Our target is the [ribosomal protein bS18]-alanine N-acetyltransferase from Mucispirillum, or possibly one domain of it, with this sequence: MIRKASLDDLNDIYNIEVSSFDTPWEKASIEVEFYKDYANIYVYEIDKKVAAYIITWLLGAEAELITIAVDEDWRRQGIGKALFAYMRTLYGENIIWHLEVACDNENAIRMYKGFGFEITSTIANYYGDNKNAYRMILSPNNNL
The binder is a 94-residue minibinder, and it starts out as: RDEELTPDEARRAAERFFRLARSLLEVLKGADENTNEFDVERAFDAIMFYYKQADRNADLLSEELREELLQIGREVRSAYRQFLANRRGFATRQ

Backbone model:
């Protein structure tokens, strides 16, 4: 079941964050996203457990995929794709989506291409230590 | 609450956004390990408040202001995302 997150989910979201990233956000940084009127946090719940979360921003006709993570126990079951598809339905199909992703993260890039994102540019040294990012965009209707 | 603005109110919202966005862009250009993430976040939230008011009323703005609003809006969001990425590292896994 996909549902809007509440502050009661913060600890479960943070546990997924810490287990998913080498340099996780602080819990307080995730918490403040609940108070941003342009931010939306949704969770994928299975058997009353949070299996995944997504944080996005909607700013006019443009959306940002800020972060998405799936708990290790539920990976490779299409949960991330289902969460993103839900956000697309929620925001409508006339929204331009943006994200950044490490150039060497082949699995994430393949997943985002499967969502319909296209690489539009490279941002040098985005993560420091000569680690570059791709900027990817999903346009309405995917013209041409 | 419904945010129907007059043309002057929409223009003032855009002008406040431009001033604050340019100020934050300078802070982000100089950001390092000592830069307070919550101060940046509060500044960004204030900026996005004025951005949303101006963008919601974009048909009350001149074409030139509308184009500038979108351009600077993308610039400040991109700079803020890069700031967050430097604090967090790589964005995804699976």
Every structure and every effect described here comes from computer prediction, and nothing has been confirmed at the bench.

The first variant carries two replacements on the binder's third helix, glutamine 82 to leucine and threonine 92 to histidine. Together they are predicted to be harmful, so the starting design stays the current lead. In that lead, Gln82 lies against the target's Tyr126 and makes a hydrogen bond to it through its own backbone, while Thr92 has no steady partner. The variant has no reliable predicted pose, so the contacts can't tell us which replacement hurts. Leucine does give up a polar side chain beside Tyr126, which may be part of it.

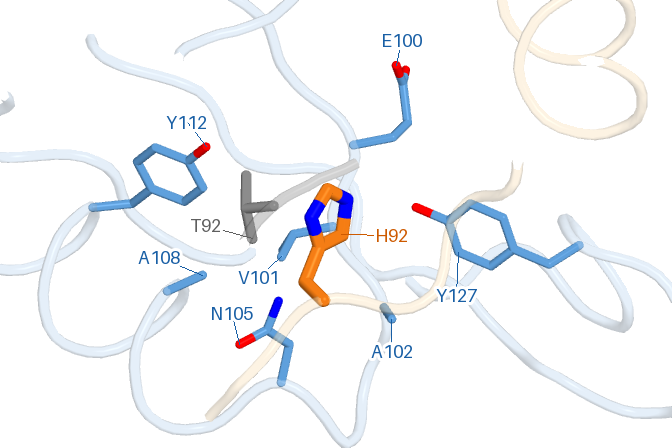
Threonine 92 to histidine, with the old side chain gray, the new one orange and nearby target residues including Val101, Ala102 and Tyr127 blue, laid onto the earlier design's pose. These views use one predicted model apiece and draw its polar contacts as dashes; only those that persist from model to model count as bonds in the text.

Next, arginine 77 to glutamine comes with alanine 91 to glutamate, both on the third helix. The pair is predicted to be very harmful, and neither is kept. Arg77 lies on the target's Leu59 and forms salt bridges with the target's Glu62 and Glu64; Ala91 only comes near Phe21 and Tyr127. Again there is no trustworthy pose to read. Glutamine is neutral, so losing a positive charge opposite two acids is a likely part of the damage, though Glu91 could contribute.

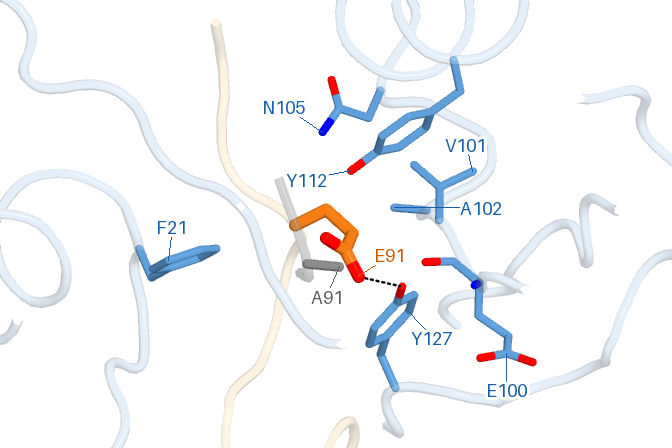
Alanine 91 to glutamate, shown near the target's Phe21, Ala102 and Tyr127.

The same arginine changes again: arginine 77 to tryptophan, together with arginine 93 to phenylalanine near the end of that helix. This variant too is predicted to be very harmful, and the lead stands. Tryptophan is large and greasy, and it can't replace the salt bridges to Glu62 and Glu64. Arg93, for its part, rests on the target's Ser20 and Phe21. With the new pose uncertain, the lost charge at 77 is a reasonable suspect, but the two effects can't be separated.

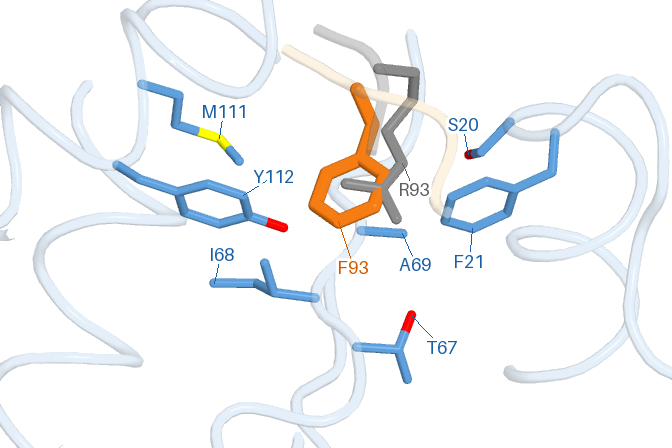
Arginine 93 to phenylalanine, shown near the target's Ser20, Phe21 and Thr67.

Now asparagine 86 to aspartate joins arginine 88 to alanine, still on helix three. The combination is predicted to be very harmful, and it is dropped. In the lead, Arg88 is busy: it forms a salt bridge with the target's Glu17, a hydrogen bond with Thr67, and contacts with Phe21 and Trp25. Asn86 merely sits near Tyr126, Tyr127 and Gly128. Alanine is too short and too plain to do what Arg88 does, which probably matters, but the pose is unclear and Asp86 may share the blame.

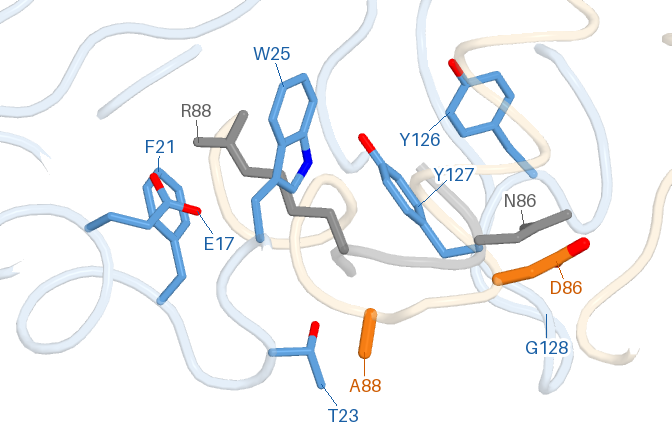
Asparagine 86 to aspartate and arginine 88 to alanine, laid onto the earlier design's pose near the target's Glu17, Trp25 and Tyr127.

Position 86 returns by itself, asparagine 86 to arginine. This replacement is predicted to be helpful, and it becomes part of the current lead. Where asparagine makes only loose contact, Arg86 forms hydrogen bonds to the backbone of the target's Asn125 and Tyr126 and lies against Tyr127. Elsewhere, Arg93 loses its contact with Phe21. The likely reason for the gain is size: a longer side chain reaches a loop that asparagine hardly meets. Since nothing else changes, the credit belongs to this position.

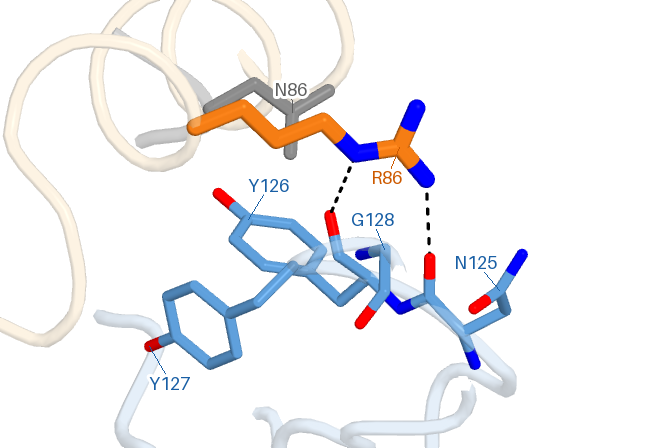
Asparagine 86 to arginine, shown with the target's Asn125, Tyr126, Tyr127 and Gly128.

The next variant pairs methionine 48 to aspartate, on the second helix, with leucine 84 to tyrosine, on the third. It is predicted to be very harmful, and the lead keeps Met48 and Leu84. Met48 packs against the target's Leu59, while Leu84 has only a light touch on Trp25. There is no dependable pose for the variant. Putting a charged aspartate where a greasy side chain meets leucine is an unfavorable trade, and that may explain much of the loss, although Tyr84 isn't cleared.

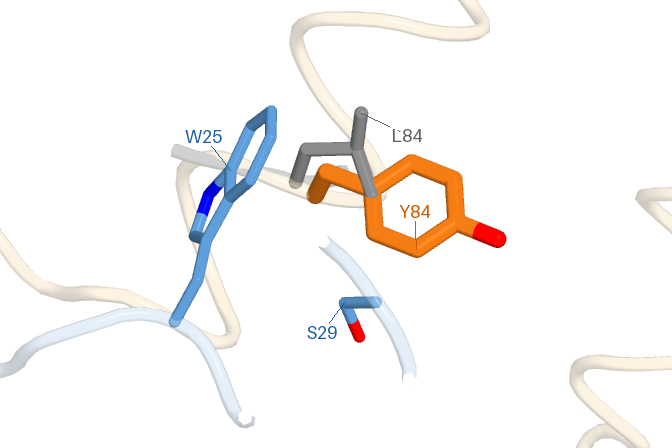
Leucine 84 to tyrosine, shown beside the target's Trp25 and Ser29.

Here is a single replacement near the end of helix two, aspartate 55 to tyrosine. It is predicted to be harmful, and Asp55 stays. Yet the local picture hardly moves: aspartate and tyrosine both just graze the target's Gly60. The binder's Arg77 even gains contact with Glu64. The contacts don't explain this result, so it's better to leave it open.

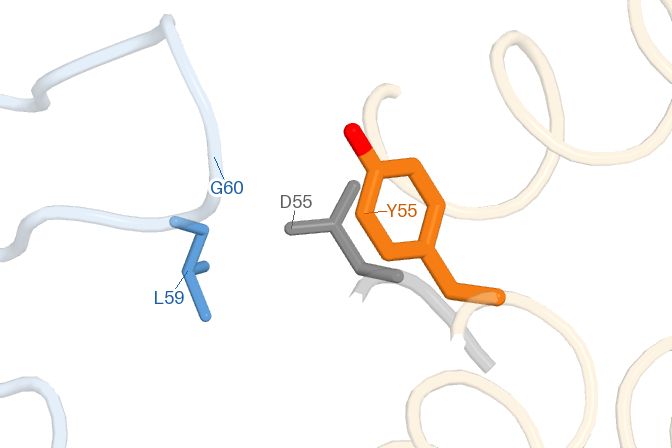
Aspartate 55 to tyrosine, shown beside the target's Leu59 and Gly60.

We go back to 86, this time arginine 86 to methionine. The replacement is predicted to be harmless, about level with the lead, which keeps its arginine. Met86 loses the hydrogen bonds to the backbone of Asn125 and Tyr126 but still packs on Tyr127. Lys52, over on helix two, also picks up contact with the target's Leu59. Perhaps a long side chain against Tyr127 supplies much of the value here, with the hydrogen bonds less essential than they look.

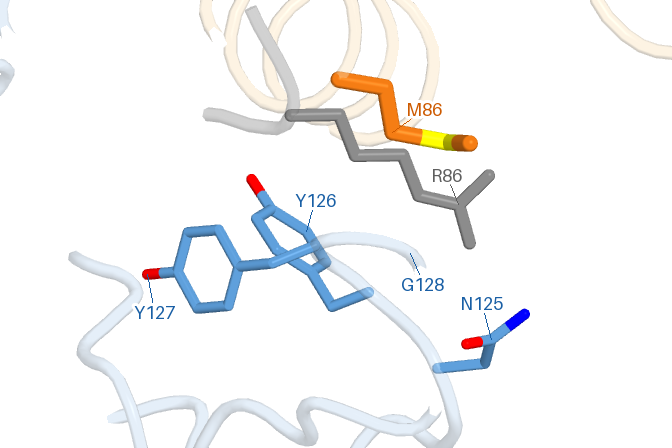
Arginine 86 to methionine, shown with the target's Asn125, Tyr126, Tyr127 and Gly128.

Another pair on the third helix follows: arginine 74 to glutamate and glycine 89 to arginine. Together they are predicted to be harmful, and neither is carried forward. Arg74 has a salt bridge with the target's Glu62. Glu74 instead faces Glu62 and Glu64 with the same negative charge, and a new salt bridge with Arg135 doesn't rescue the variant. Arg89 makes no firm contact, staying loosely near Thr23. Repulsion at 74 is the more visible problem, though not a proven one.

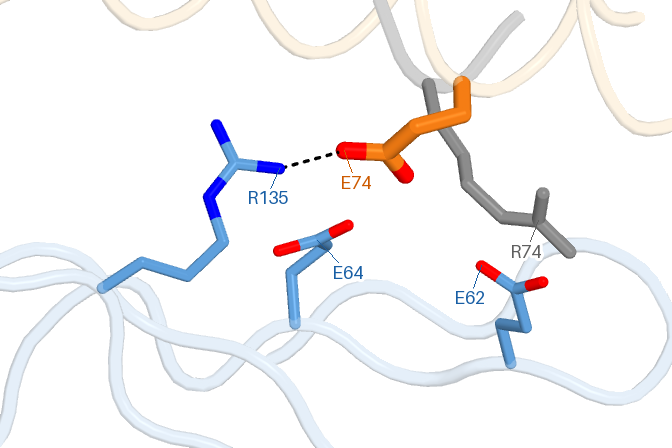
Arginine 74 to glutamate, shown with the target's Glu62, Glu64 and Arg135.

Glutamate 67 to arginine now comes with serine 78 to leucine, both on helix three. The pair is predicted to be very helpful, and both replacements enter the current lead. Ser78 starts with a hydrogen bond to the target's Arg135. Leu78 gives that up and packs on Glu100 and Ile123 instead. Residue 67 has no steady target contact before or after, while Lys52 gains contact with Leu59. The greasy match between Leu78 and Ile123 is a plausible source of the gain, but Arg67 could also help in ways the contacts don't show.

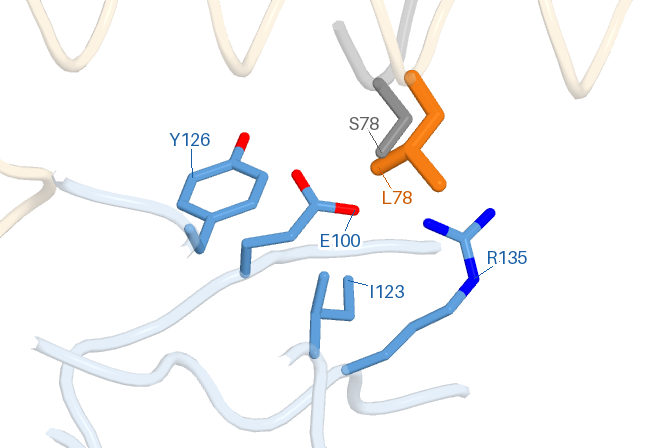
Serine 78 to leucine, shown with the target's Glu100, Ile123, Tyr126 and Arg135.

From this new lead, alanine 85 becomes glycine and arginine 88 becomes serine. The variant is predicted to be very harmful, so both originals remain. Ala85 packs on the target's Tyr126 and Tyr127; Gly85 has no steady contact. Arg88, which now touches Trp25 and Ser29 and pairs with Glu33, shrinks to a serine that touches only Trp25. On helix two, Phe44 and Asp45 both lose contact with Tyr38. Smaller side chains at both positions probably leave the interface thinner, and the shares can't be divided.

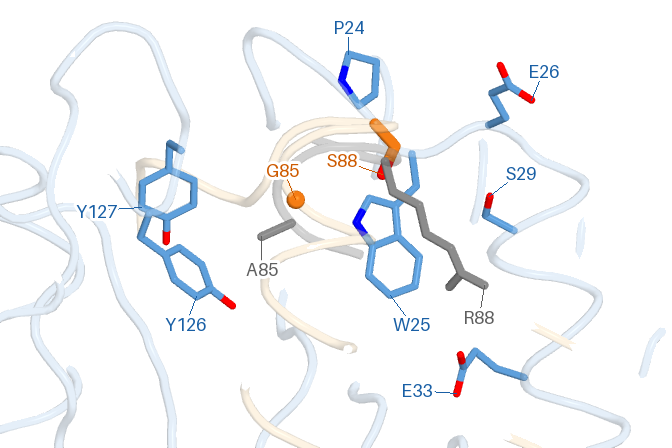
Alanine 85 to glycine and arginine 88 to serine, shown near the target's Trp25, Glu33, Tyr126 and Tyr127.

Next come glutamate 41 to methionine, on helix two, and glutamine 82 to tyrosine, on helix three. This variant is predicted to be harmful, and the lead is unchanged. Met41 keeps contact with the target's Lys36 and adds Val32, so that side looks sound. Gln82 has hydrogen bonds with Tyr126 through both its backbone and its side chain; Tyr82 keeps only the packing. Losing those polar links is the likelier cause, but the pairing leaves some doubt.

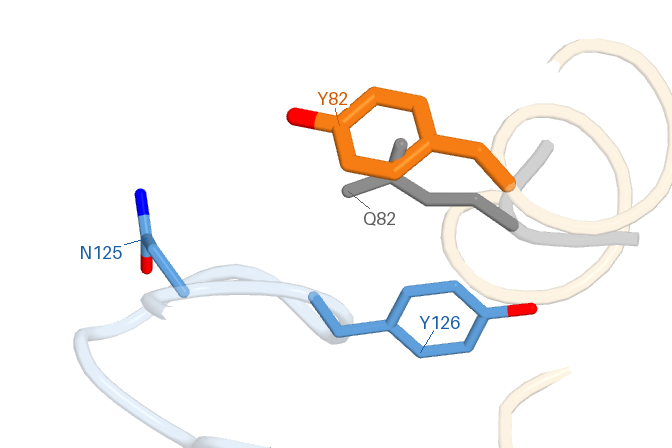
Glutamine 82 to tyrosine, shown beside the target's Asn125 and Tyr126.

Phenylalanine 44 to arginine, on the second helix, is combined with arginine 86 to glutamine. The outcome is predicted to be very harmful, and neither is kept. Phe44 packs on the target's Tyr38 and Trp57. Arg44 holds on to Tyr38, with a hydrogen bond, but loses Trp57. Gln86 keeps Tyr127 and one of its two backbone partners, Tyr126. A charged side chain is a poor substitute for an aromatic one beside tryptophan, which may account for much of the drop.

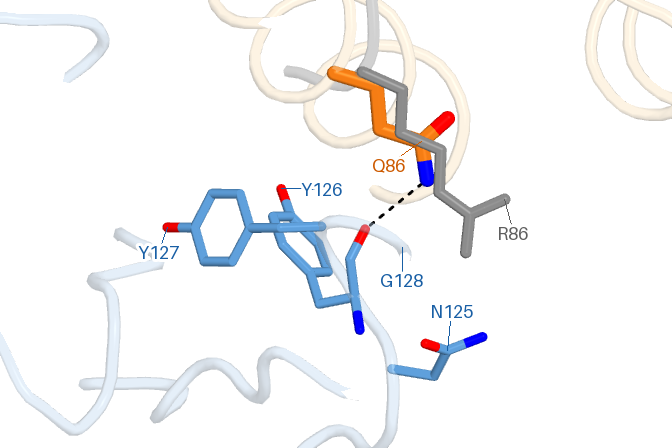
Arginine 86 to glutamine, shown with the target's Asn125, Tyr126, Tyr127 and Gly128.

Arginine 81 to lysine is tried with glycine 89 to glutamate. The two are predicted to be helpful together, and both join the current lead. Lys81 keeps the salt bridges with the target's Glu64 and Glu100 and is no longer crowded by the like charge of Arg135. Glu89 turns a loose contact into a hydrogen bond with Thr23, packing on Tyr127 and a salt bridge with Lys131. The whole pose shifts as well, so the credit is shared; the new opposite-charge pairing at 89 is one likely contributor.

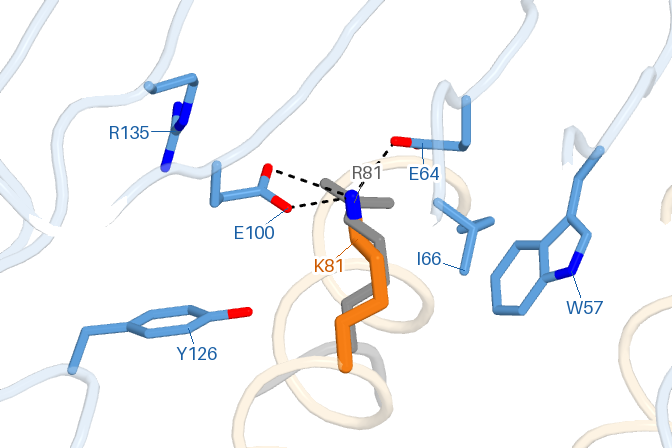
Arginine 81 to lysine, shown with the target's Trp57, Glu64, Glu100 and Arg135.

Now phenylalanine 44 to leucine appears with arginine 88 to methionine. The variant is predicted to be harmful, and the lead holds. Leu44 has no steady contact, so the packing on the target's Tyr38 and Trp57 is gone, and Asp45 loses its hydrogen bond to Tyr38. Met88 still packs on Trp25, just as Arg88 does in this lead. The smaller, non-aromatic side chain at 44 therefore looks like the weaker point, without being isolated.

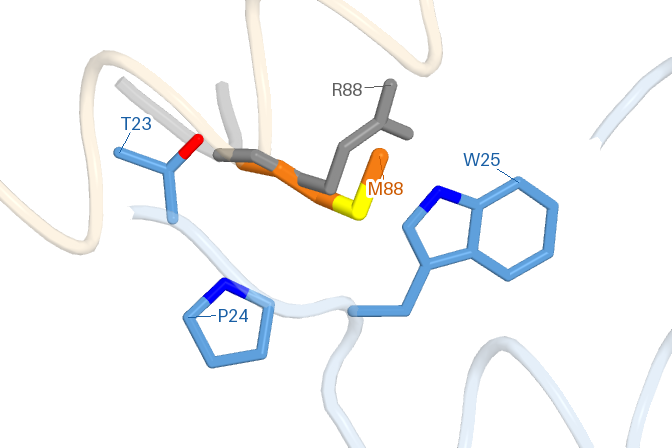
Arginine 88 to methionine, shown with the target's Thr23, Pro24 and Trp25.

The next two replacements are arginine 77 to histidine and glutamine 82 to glutamate. They are predicted to be very harmful together, and neither is adopted. His77 stays on the target's Leu59 but loses both salt bridges, to Glu62 and Glu64. Glu82 still packs on Tyr126 but loses its hydrogen bonds there. Either loss could matter, and the missing charge pairing at 77 is a sensible partial explanation.

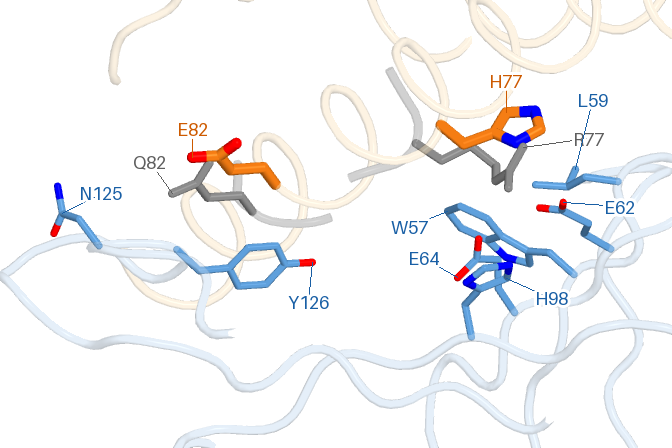
Arginine 77 to histidine and glutamine 82 to glutamate, shown with the target's Leu59, Glu62, Glu64 and Tyr126.

Arginine 77 to lysine comes with leucine 78 to phenylalanine. This variant is also predicted to be very harmful, and the lead keeps Arg77 and Leu78. That's a puzzle, because Lys77 retains Leu59 and both salt bridges. Phe78 still packs on the target's Ile123, gains Tyr126 and Arg135, and loses Glu100. Lost charge can't be the reason this time, and the contacts don't settle which replacement is at fault.

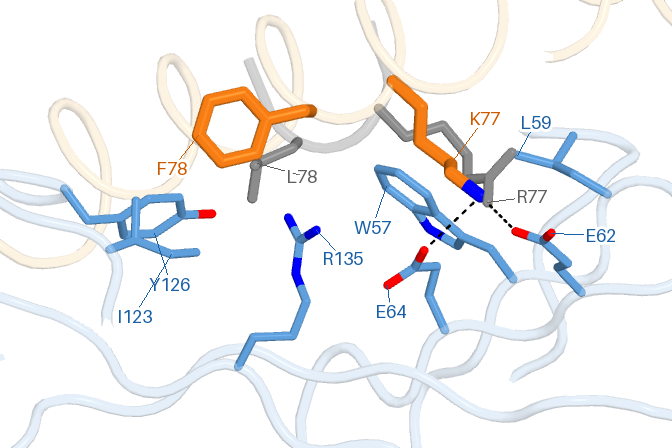
Arginine 77 to lysine and leucine 78 to phenylalanine, shown with the target's Glu62, Glu64, Ile123 and Tyr126.

The overall best is therefore the lead that carries Arg67, Leu78, Lys81, Arg86 and Glu89, predicted to be far better than the starting design: RDEELTPDEARRAAERFFRLARSLLEVLKGADENTNEFDVERAFDAIMFYYKQADRNADLLSEELRRELLQIGREVRLAYKQFLARRREFATRQ

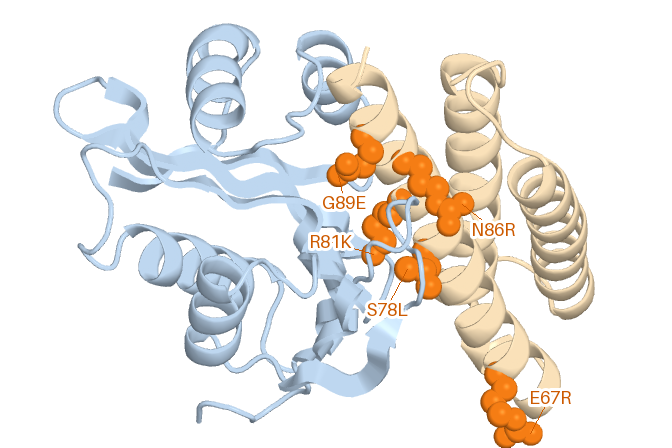
The whole final complex, with the target pale blue, the binder pale orange and the side chains that differ from the start as orange spheres.

So what does this target want from a binder? The predictions favor a third helix that brings positive charge to the target's acidic strands. Arg74 pairs with Glu62, Arg77 with Glu62 and Glu64, and Lys81 with Glu64 and Glu100. Position 77 looks especially demanding: every variant that changes it does very badly, even with lysine, though always alongside a second replacement. Beside these charges, leucine at 78 suits Ile123.

Near the target's Tyr126 and Tyr127, the predictions favor a long side chain at 86, where arginine and methionine do about equally well, a polar glutamine at 82, and alanine rather than glycine at 85. Glutamate at 89 suits Thr23 and Lys131, while Arg88 is best kept beside Trp25. On the second helix, an aromatic residue at 44 fits Tyr38 and Trp57, and a greasy one at 48 fits Leu59.

What to avoid is a negative charge at 74, a charged residue at 44 or 48, and side chains at 85 or 88 cut down to almost nothing. Most of these lessons come from paired replacements, so they are leanings, not rules. Only position 86 and the unexplained loss at 55 are tested alone.